Changing a minibinder, residue by residue

The target is a DinB-like domain-containing protein from Candidatus Marsarchaeota.

Target sequence: MLGYEELFDYFKRERDKIVSALEKMPLDEFTRNRELSFYSIKDVLVHTVLVEDNWLHYRAAGRGEAQVKFDDFKSLDDVRRYMREVDQKTHELFKRLKPEDLRKEVRRVYPDGRVSVYTLEQVLYHVPIEVIYHYGEIFAEFWRMNVDAPYYSYLNYSKDKEK

Starting binder sequence: MEEYVRRAFAIANDASLSEKEIDDRLTAMLLGMSEDDIRELVRVLRREADKNPRFDKTYKLVHDIGYEFYDEI

The predicted pose of the binder on its target:
Amino acid sequence: MLGYEELFDYFKRERDKIVSALEKMPLDEFTRNRELSFYSIKDVLVHTVLVEDNWLHYRAAGRGEAQVKFDDFKSLDDVRRYMREVDQKTHELFKRLKPEDLRKEVRRVYPDGRVSVYTLEQVLYHVPIEVIYHYGEIFAEFWRMNVDAPYYSYLNYSKDKEK
Amino acid sequence: MEEYVRRAFAIANDASLSEKEIDDRLTAMLLGMSEDDIRELVRVLRREADKNPRFDKTYKLVHDIGYEFYDEI
């Protein structure tokens, strides 16, 4: 059965391929308004890291909300630093998680005070799914720009893991 | 809705305000609005920004703050 650790490993490998393709992209193409869900390729990419950080390391940890401003990220290197910080936190979290933790309550408190409640297991599956949807936006832009961006499906990942 | 668009634009482009003051005032404005009106404001600002780049900053700020009022992401 597919576990959350495998989904995280998969989307991180897909992310590596996206980042490699972005290293050659001019800064103005990375940061300009493309009318994506979060403005630019840069902002969509920041959002994907924030989804992981906020859900796992703030909301699920009982630490409120991550205080991240999209405009503080000026380059791919800024986003990569954030990726490394969050990757480390997630790695350490996964080392200490136990099966019984998956039933724990995670609360999201909205700015207006409304509260949504989920299990940690729901959150652990939500994060990679949300991230992969947003990677689809980025791949669509690569296609439109005729960028040679490697698509990395779960089936590619699954075959690689058999080795 | 027109009034919210004018207020958001005025706040976002007020040269006397710091970035933090702009964020705080936009957040306060959104807190006074229903979830549906926040969604509509974001959509209207997106359309205004498509027509006239002078709205780009206003749209981005309101979207970056406002989506957390109604999205689970």
């Amino acid at each position: 059965m597919l576990g959350y650790e495998e989904l995280f490993d998969y989307f991180k490998r897909e992310r590596d391929k996206i980042v490699s393709a972005l290293e050659k992209m001019p800064l103005d193409e990375f940061t300009r308004n493309r009318e994506l869900s979060f403005y630019s390729i840069k902002d969509v990419l920041v959002h994907t890291v924030l989804v992981e950080d906020n859900w796992l390391h703030y909301r699920a940890a009982g630490r409120g909300e991550a205080q991240v401003k999209f405009d503080d990220f000026k380059s791919l290197d800024d986003v990569r630093r954030y990726m490394r910080e969050v990757d480390q936190k997630t790695h350490e979290l996964f080392k200490r998680l136990k099966p019984e933790d998956l039933r724990k309550e995670v609360r999201r408190v909205y700015p207006d005070g409304r509260v949504s409640v989920y299990t940690l297991e729901q959150v652990l599956y939500h994060v990679p799914i949300e991230v992969i949807y947003h990677y689809g936006e980025i791949f669509a832009e690569f296609w439109r720009m005729n960028v040679d961006a490697p698509y990395y499906s779960y089936l590619n990942y699954s075959k690689d893991k058999e080795k | 809705m027109e009034e919210y668009v004018r207020r958001a634009f005025a706040i976002a482009n007020d040269a006397s305000l710091s970035e933090k003051e702009i964020d705080d005032r936009l957040t306060a404005m959104l807190l006074g609005m229903s979830e549906d009106d926040i969604r509509e404001l974001v959509r209207v600002l997106r359309r205004e920004a498509d027509k006239n780049p002078r709205f780009d900053k206003t749209y981005k700020l309101v979207h970056d703050i406002g989506y957390e009022f109604y999205d689970e992401i």

All structures and outcomes here are computed predictions, not measurements.

Would D50N together with F69M be a step backward? Binder D50, in helix 3, lies near the like-charged target E35, while binder F69, in helix 4, rests against target P111 and makes a backbone hydrogen bond to R114. No, the pair is a predicted step forward and becomes the incumbent, the best design so far. The pose shifts: N50 touches target E35, M69 meets target P111 with a backbone bond now to R108, and binder Y67 gains a hydrogen bond to target H47. Less repulsion may help, but neither change can be credited alone.

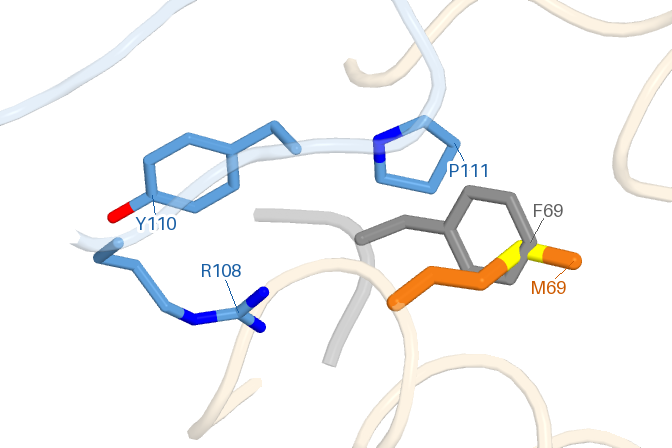
F69M, with the old side chain gray, the new one orange, and target R108, Y110 and P111 blue. These views use one predicted model apiece and draw its polar contacts as dashes; a bond that most other predictions lack is treated as absent in the text.

How does K60R affect predicted affinity? Binder K60, in helix 4, lies against target Y39 and forms salt bridges with target D43 and D71. Predicted affinity decreases, so K60 stays. Arginine keeps those contacts but comes close to the positive target K42, suggesting that its broader charged group fits this site less well.

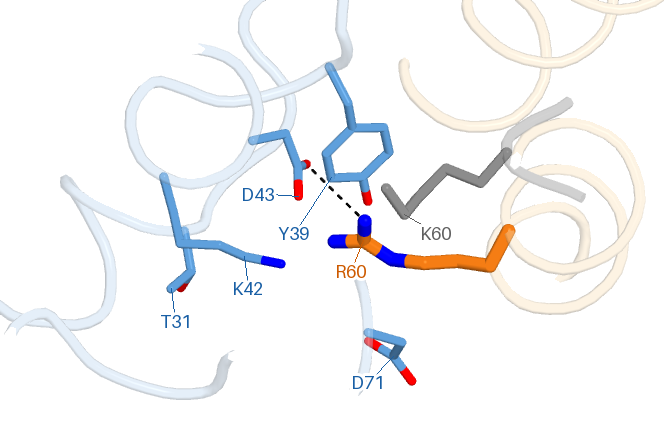
K60R beside target Y39, K42, D43 and D71.

Is it true or false that N50K, at the helix 3 contact with target E35, weakens predicted binding? False; predicted binding barely shifts, and the incumbent stands. Lysine also touches target E35 but forms no salt bridge, which may be why the opposite charge brings no benefit.

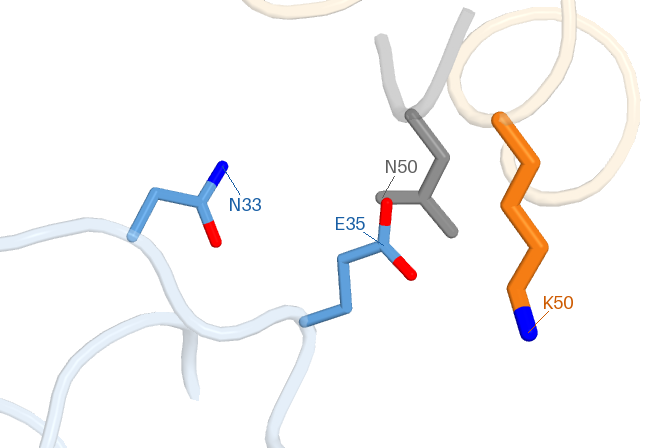
N50K near target N33 and E35.

Should we expect D56N to leave binding intact, or alter it? Binder D56, in helix 4, hydrogen-bonds to target Y39. Modelled binding is essentially intact, and the change is not kept. Asparagine hydrogen-bonds to target N33 while still touching Y39, apparently an even trade.

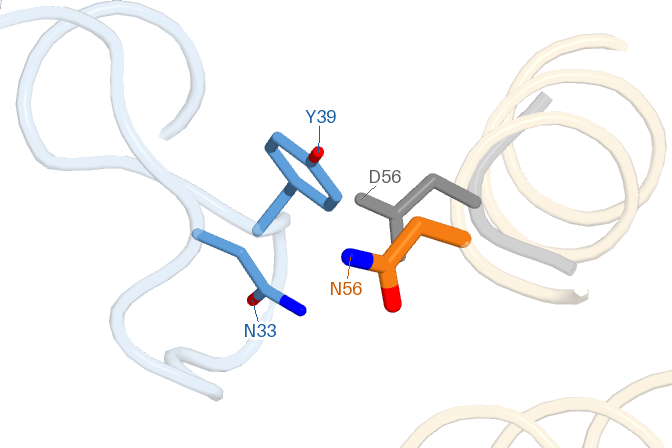
D56N with target N33 and Y39.

Would A49I, at a helix 3 position with no steady target contact, set the binder back? Yes, predicted binding worsens, and A49 remains. Isoleucine reaches target N33 and Y39, but binder K60 loses its salt bridge to target D43, and binder E72 no longer nestles against target F38 and H47. The extra bulk may disturb more useful contacts than it adds.

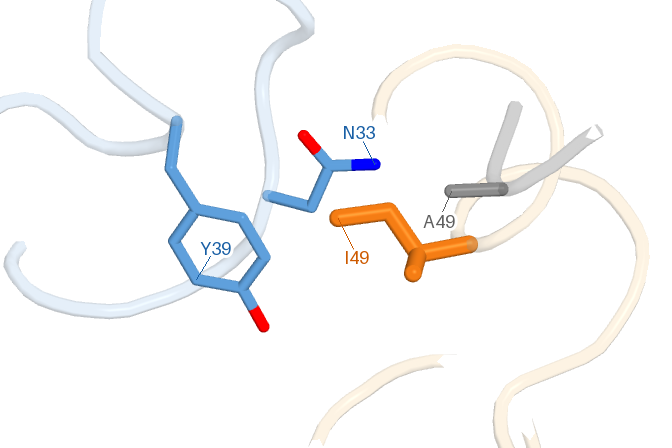
A49I beside target N33 and Y39.

What does Y70L do to predicted affinity? Binder Y70, in helix 4, lies against target Y110 and P111. Predicted affinity falls sharply, and the incumbent stays. The variant cannot be placed reliably on the target, so its contacts are unknown. Flat aromatic rings pair well with tyrosine and proline, and branched leucine is probably a poor substitute.

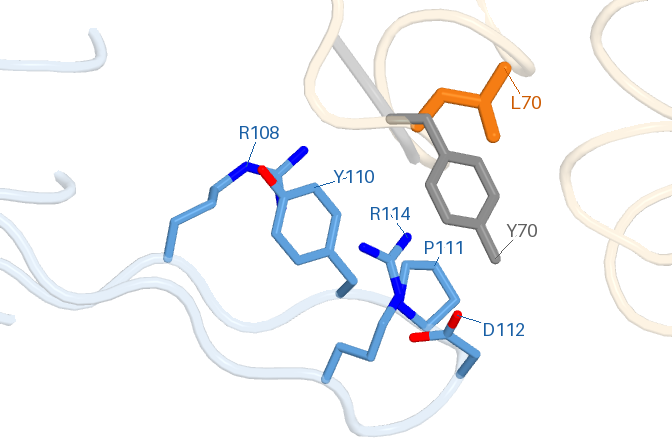
Y70L laid onto the earlier design's pose, with target Y110, P111 and D112.

True or false: D23W makes this a weaker predicted binder? Binder D23, in helix 2, only grazes target K69. False, it is predicted to be much stronger and becomes the incumbent. Tryptophan settles against target K69, plausibly because its broad ring covers the hydrocarbon part of the lysine. The gain comes even though binder D64 now approaches the like-charged target D43.

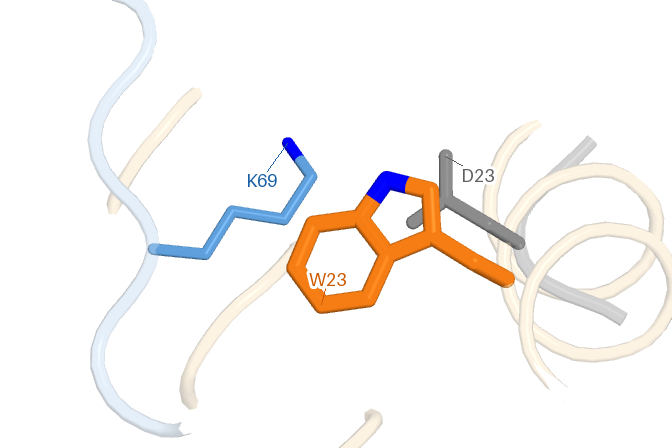
D23W next to target K69.

With W23 in place, should we expect K60R to preserve binding or shift it? Binder K60 touches target Y39, sits near K42 and bridges to target D43 and D71. Predicted binding shifts greatly for the worse, so lysine stays. Arginine remains near target K42 and keeps the D43 bridge, but loses the D71 bridge and the Y39 contact. Positive charge alone seems insufficient without lysine's shape.

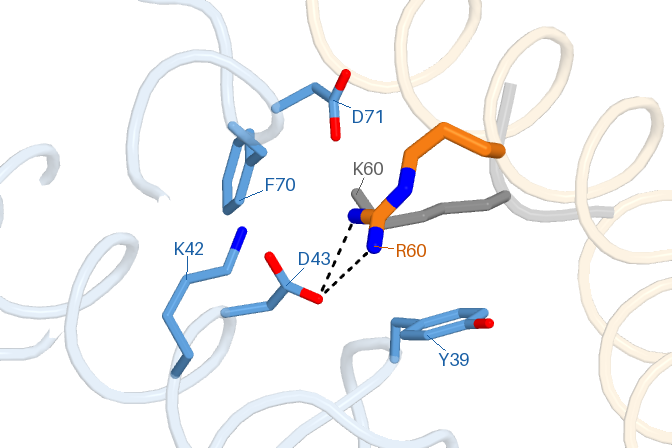
K60R among target Y39, K42, D43, F70 and D71.

Would Y67F be a step backward? Binder Y67, in helix 4, contacts target F38, H47, L50 and F70, and hydrogen-bonds to H47. Yes, predicted binding worsens greatly, and Y67 is retained. Phenylalanine touches only target F38 and H47, with no hydrogen bond. Since the two residues differ by just a hydroxyl, that group likely anchors the ring in this patch.

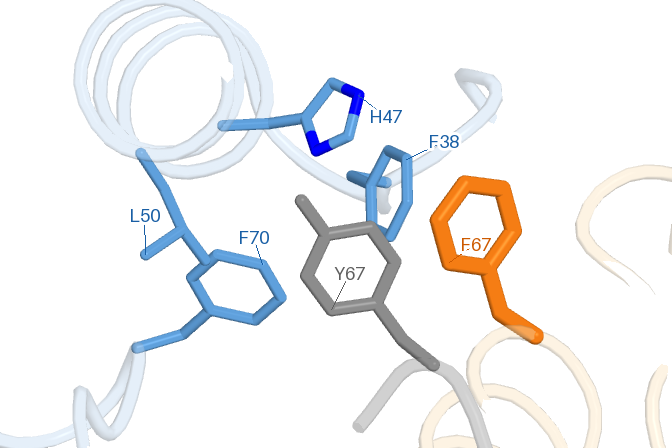
Y67F with target F38, H47, L50 and F70.

How does predicted affinity respond to K20D, at a helix 2 position lacking any consistent target contact? There is no discernible effect, and the incumbent is unchanged. Aspartate just brushes target K69, while binder E68 loses its salt bridge to that lysine. Position 20 is probably too peripheral for the charge reversal to matter much.

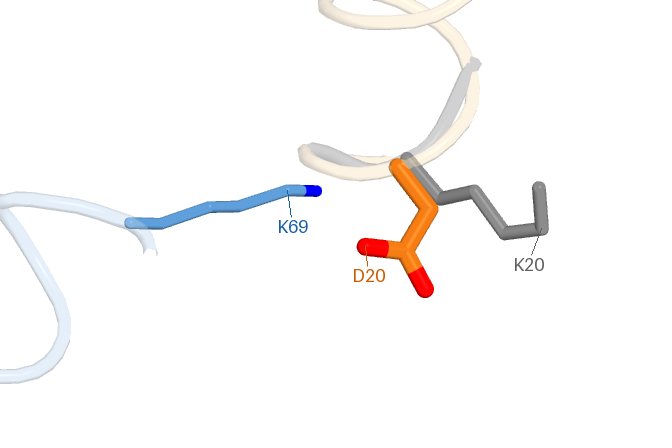
K20D near target K69.

Is it true that E68L weakens predicted binding? Binder E68, in helix 4, forms a salt bridge with target K69 and a backbone hydrogen bond to R108. No, predicted binding strengthens, and this variant becomes the incumbent. Leucine makes only glancing contact with target L50, E65, V68 and R108, while binder Y70 now touches target D112 and hydrogen-bonds to its backbone. A nonpolar residue may better suit this partly hydrophobic spot beside the acidic target E65, though the benefit could be indirect.

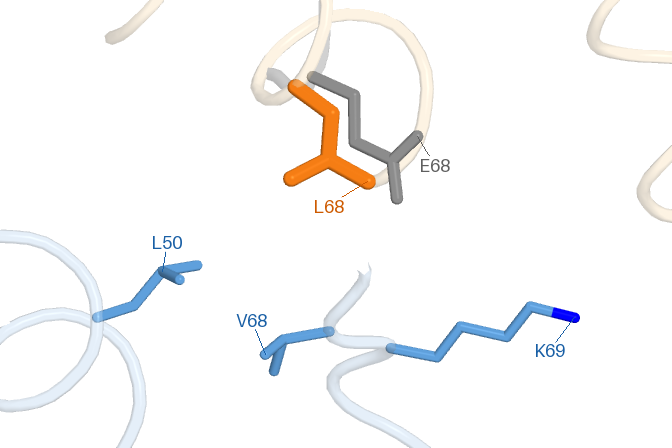
E68L beside target L50, V68 and K69.

With L68 present, should K60R leave binding intact? Binder K60 still touches target Y39, near K42, and pairs with target D43 and D71. Predicted binding becomes far worse, and the incumbent holds. Arginine adds a backbone hydrogen bond to target Y39 but gives up the bridge to target D71. That loss cannot be the whole explanation, since arginine also fares worse when both bridges survive. A poorer fit beside target K42 could account for each case.

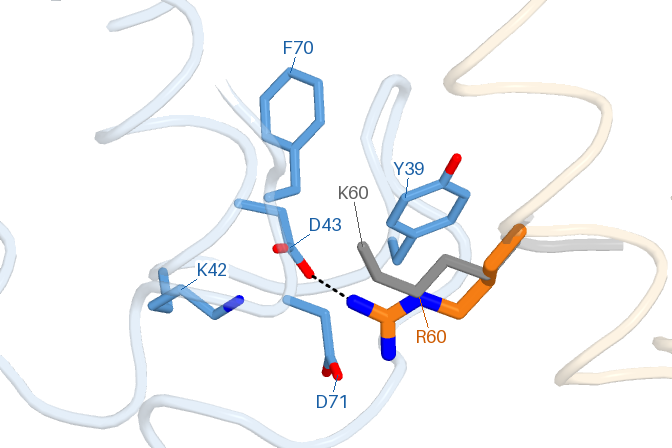
K60R with target Y39, K42, D43, F70 and D71.

Would Y67F combined with I73Q set the design back? Binder Y67 contacts target F38, H47 and F70 and hydrogen-bonds to H47, while binder I73, in the terminal loop, has no steady partner. Yes, predicted binding worsens, and neither change is kept. F67 retains the ring contacts without the hydrogen bond. Q73 hydrogen-bonds to target H47 and H134, with backbone bonds to W55 and H126, but these additions apparently fail to offset what is lost.

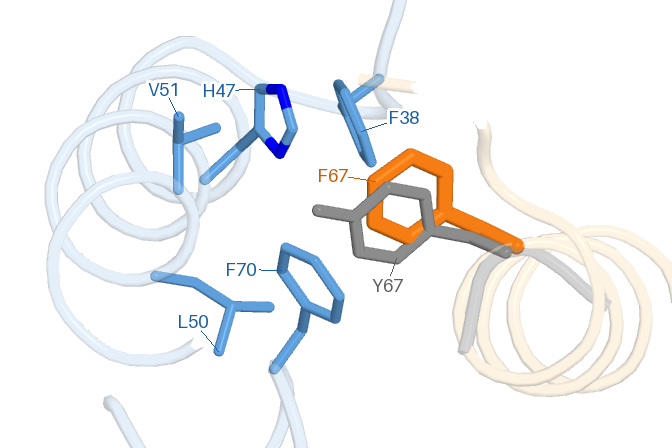
Y67F among target F38, H47, L50, V51 and F70.

What is the effect on affinity of L61V, at a helix 4 residue that only skims target D71? The prediction shows no real difference, and L61 stays. Valine has no steady target contact, and binder H63 loses its hydrogen bond to the backbone of target S37. The longer leucine probably contributes little directly.

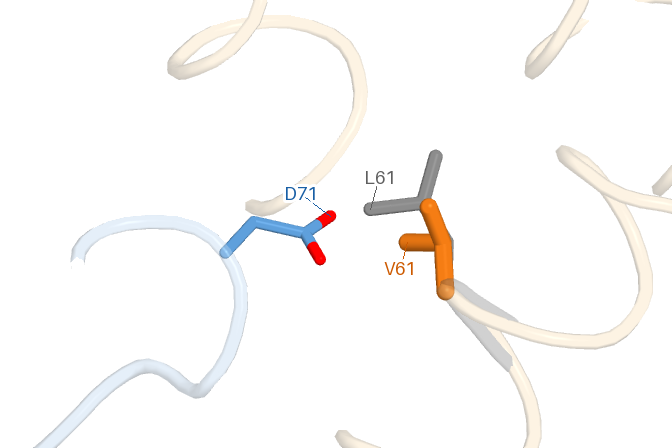
L61V near target D71.

True or false: I73Q alone, at the binder's otherwise unengaged end, weakens predicted binding? True, and I73 remains. Glutamine lies against target H47 and E130 and makes backbone hydrogen bonds to W55 and H126. As in the double change, binder E72 loses its contact with target F38 and its hydrogen bond to H47, suggesting that Q73 displaces a more useful neighbor.

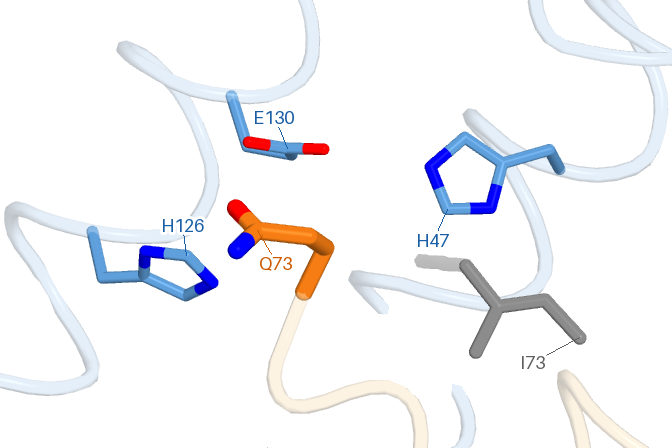
I73Q, with the old binder laid onto the new pose, beside target H47, H126 and E130.

Should we expect H63V to leave binding as it is? Binder H63, in helix 4, rests on target F38 and hydrogen-bonds to the backbone of S37. Predicted binding becomes much worse, so H63 stays. Valine scarcely reaches target S37, and both it and binder E72 lose touch with target F38. It is probably too short to replace the ring, and its side chain cannot hydrogen-bond.

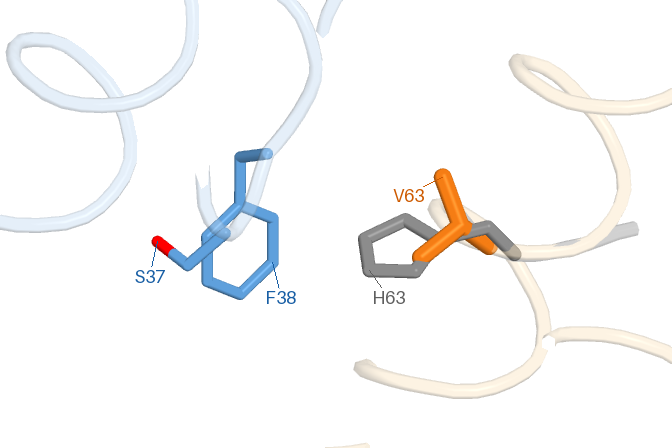
H63V with target S37 and F38.

The best design carries D23W, D50N, E68L and F69M, and is predicted to bind far better than the starting one.

Final binder sequence: MEEYVRRAFAIANDASLSEKEIWDRLTAMLLGMSEDDIRELVRVLRREANKNPRFDKTYKLVHDIGYLMYDEI

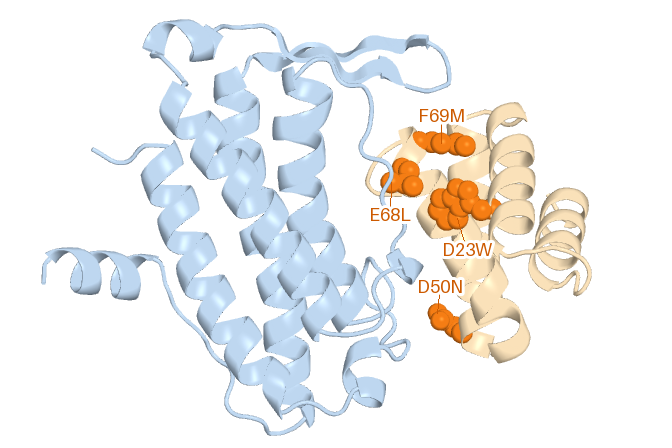
The final complex, with the target pale blue, the binder pale orange and side chains that differ from the start as orange spheres.

The predictions favor an interface carried by binder helix 4: lysine at 60 to pair with target D43 and D71, histidine at 63 against target S37 and F38, tyrosine at 67 to hydrogen-bond to target H47, and tyrosine at 70 against target Y110 and P111. They also favor a large aromatic side chain at binder 23, against target K69, and leucine over glutamate at 68. Binder N50 and M69 are favored as a pair, with their separate contributions unknown.

The changes tried at binder 20, 56 and 61, like N50K, make little predicted difference. The predictions argue against arginine at 60, phenylalanine at 67, aliphatic replacements for the rings at 63 and 70, isoleucine at 49 and glutamine at 73. In these models, a similar side chain is not always a safe substitute, and a new contact may cost more than it brings if it unsettles existing ones.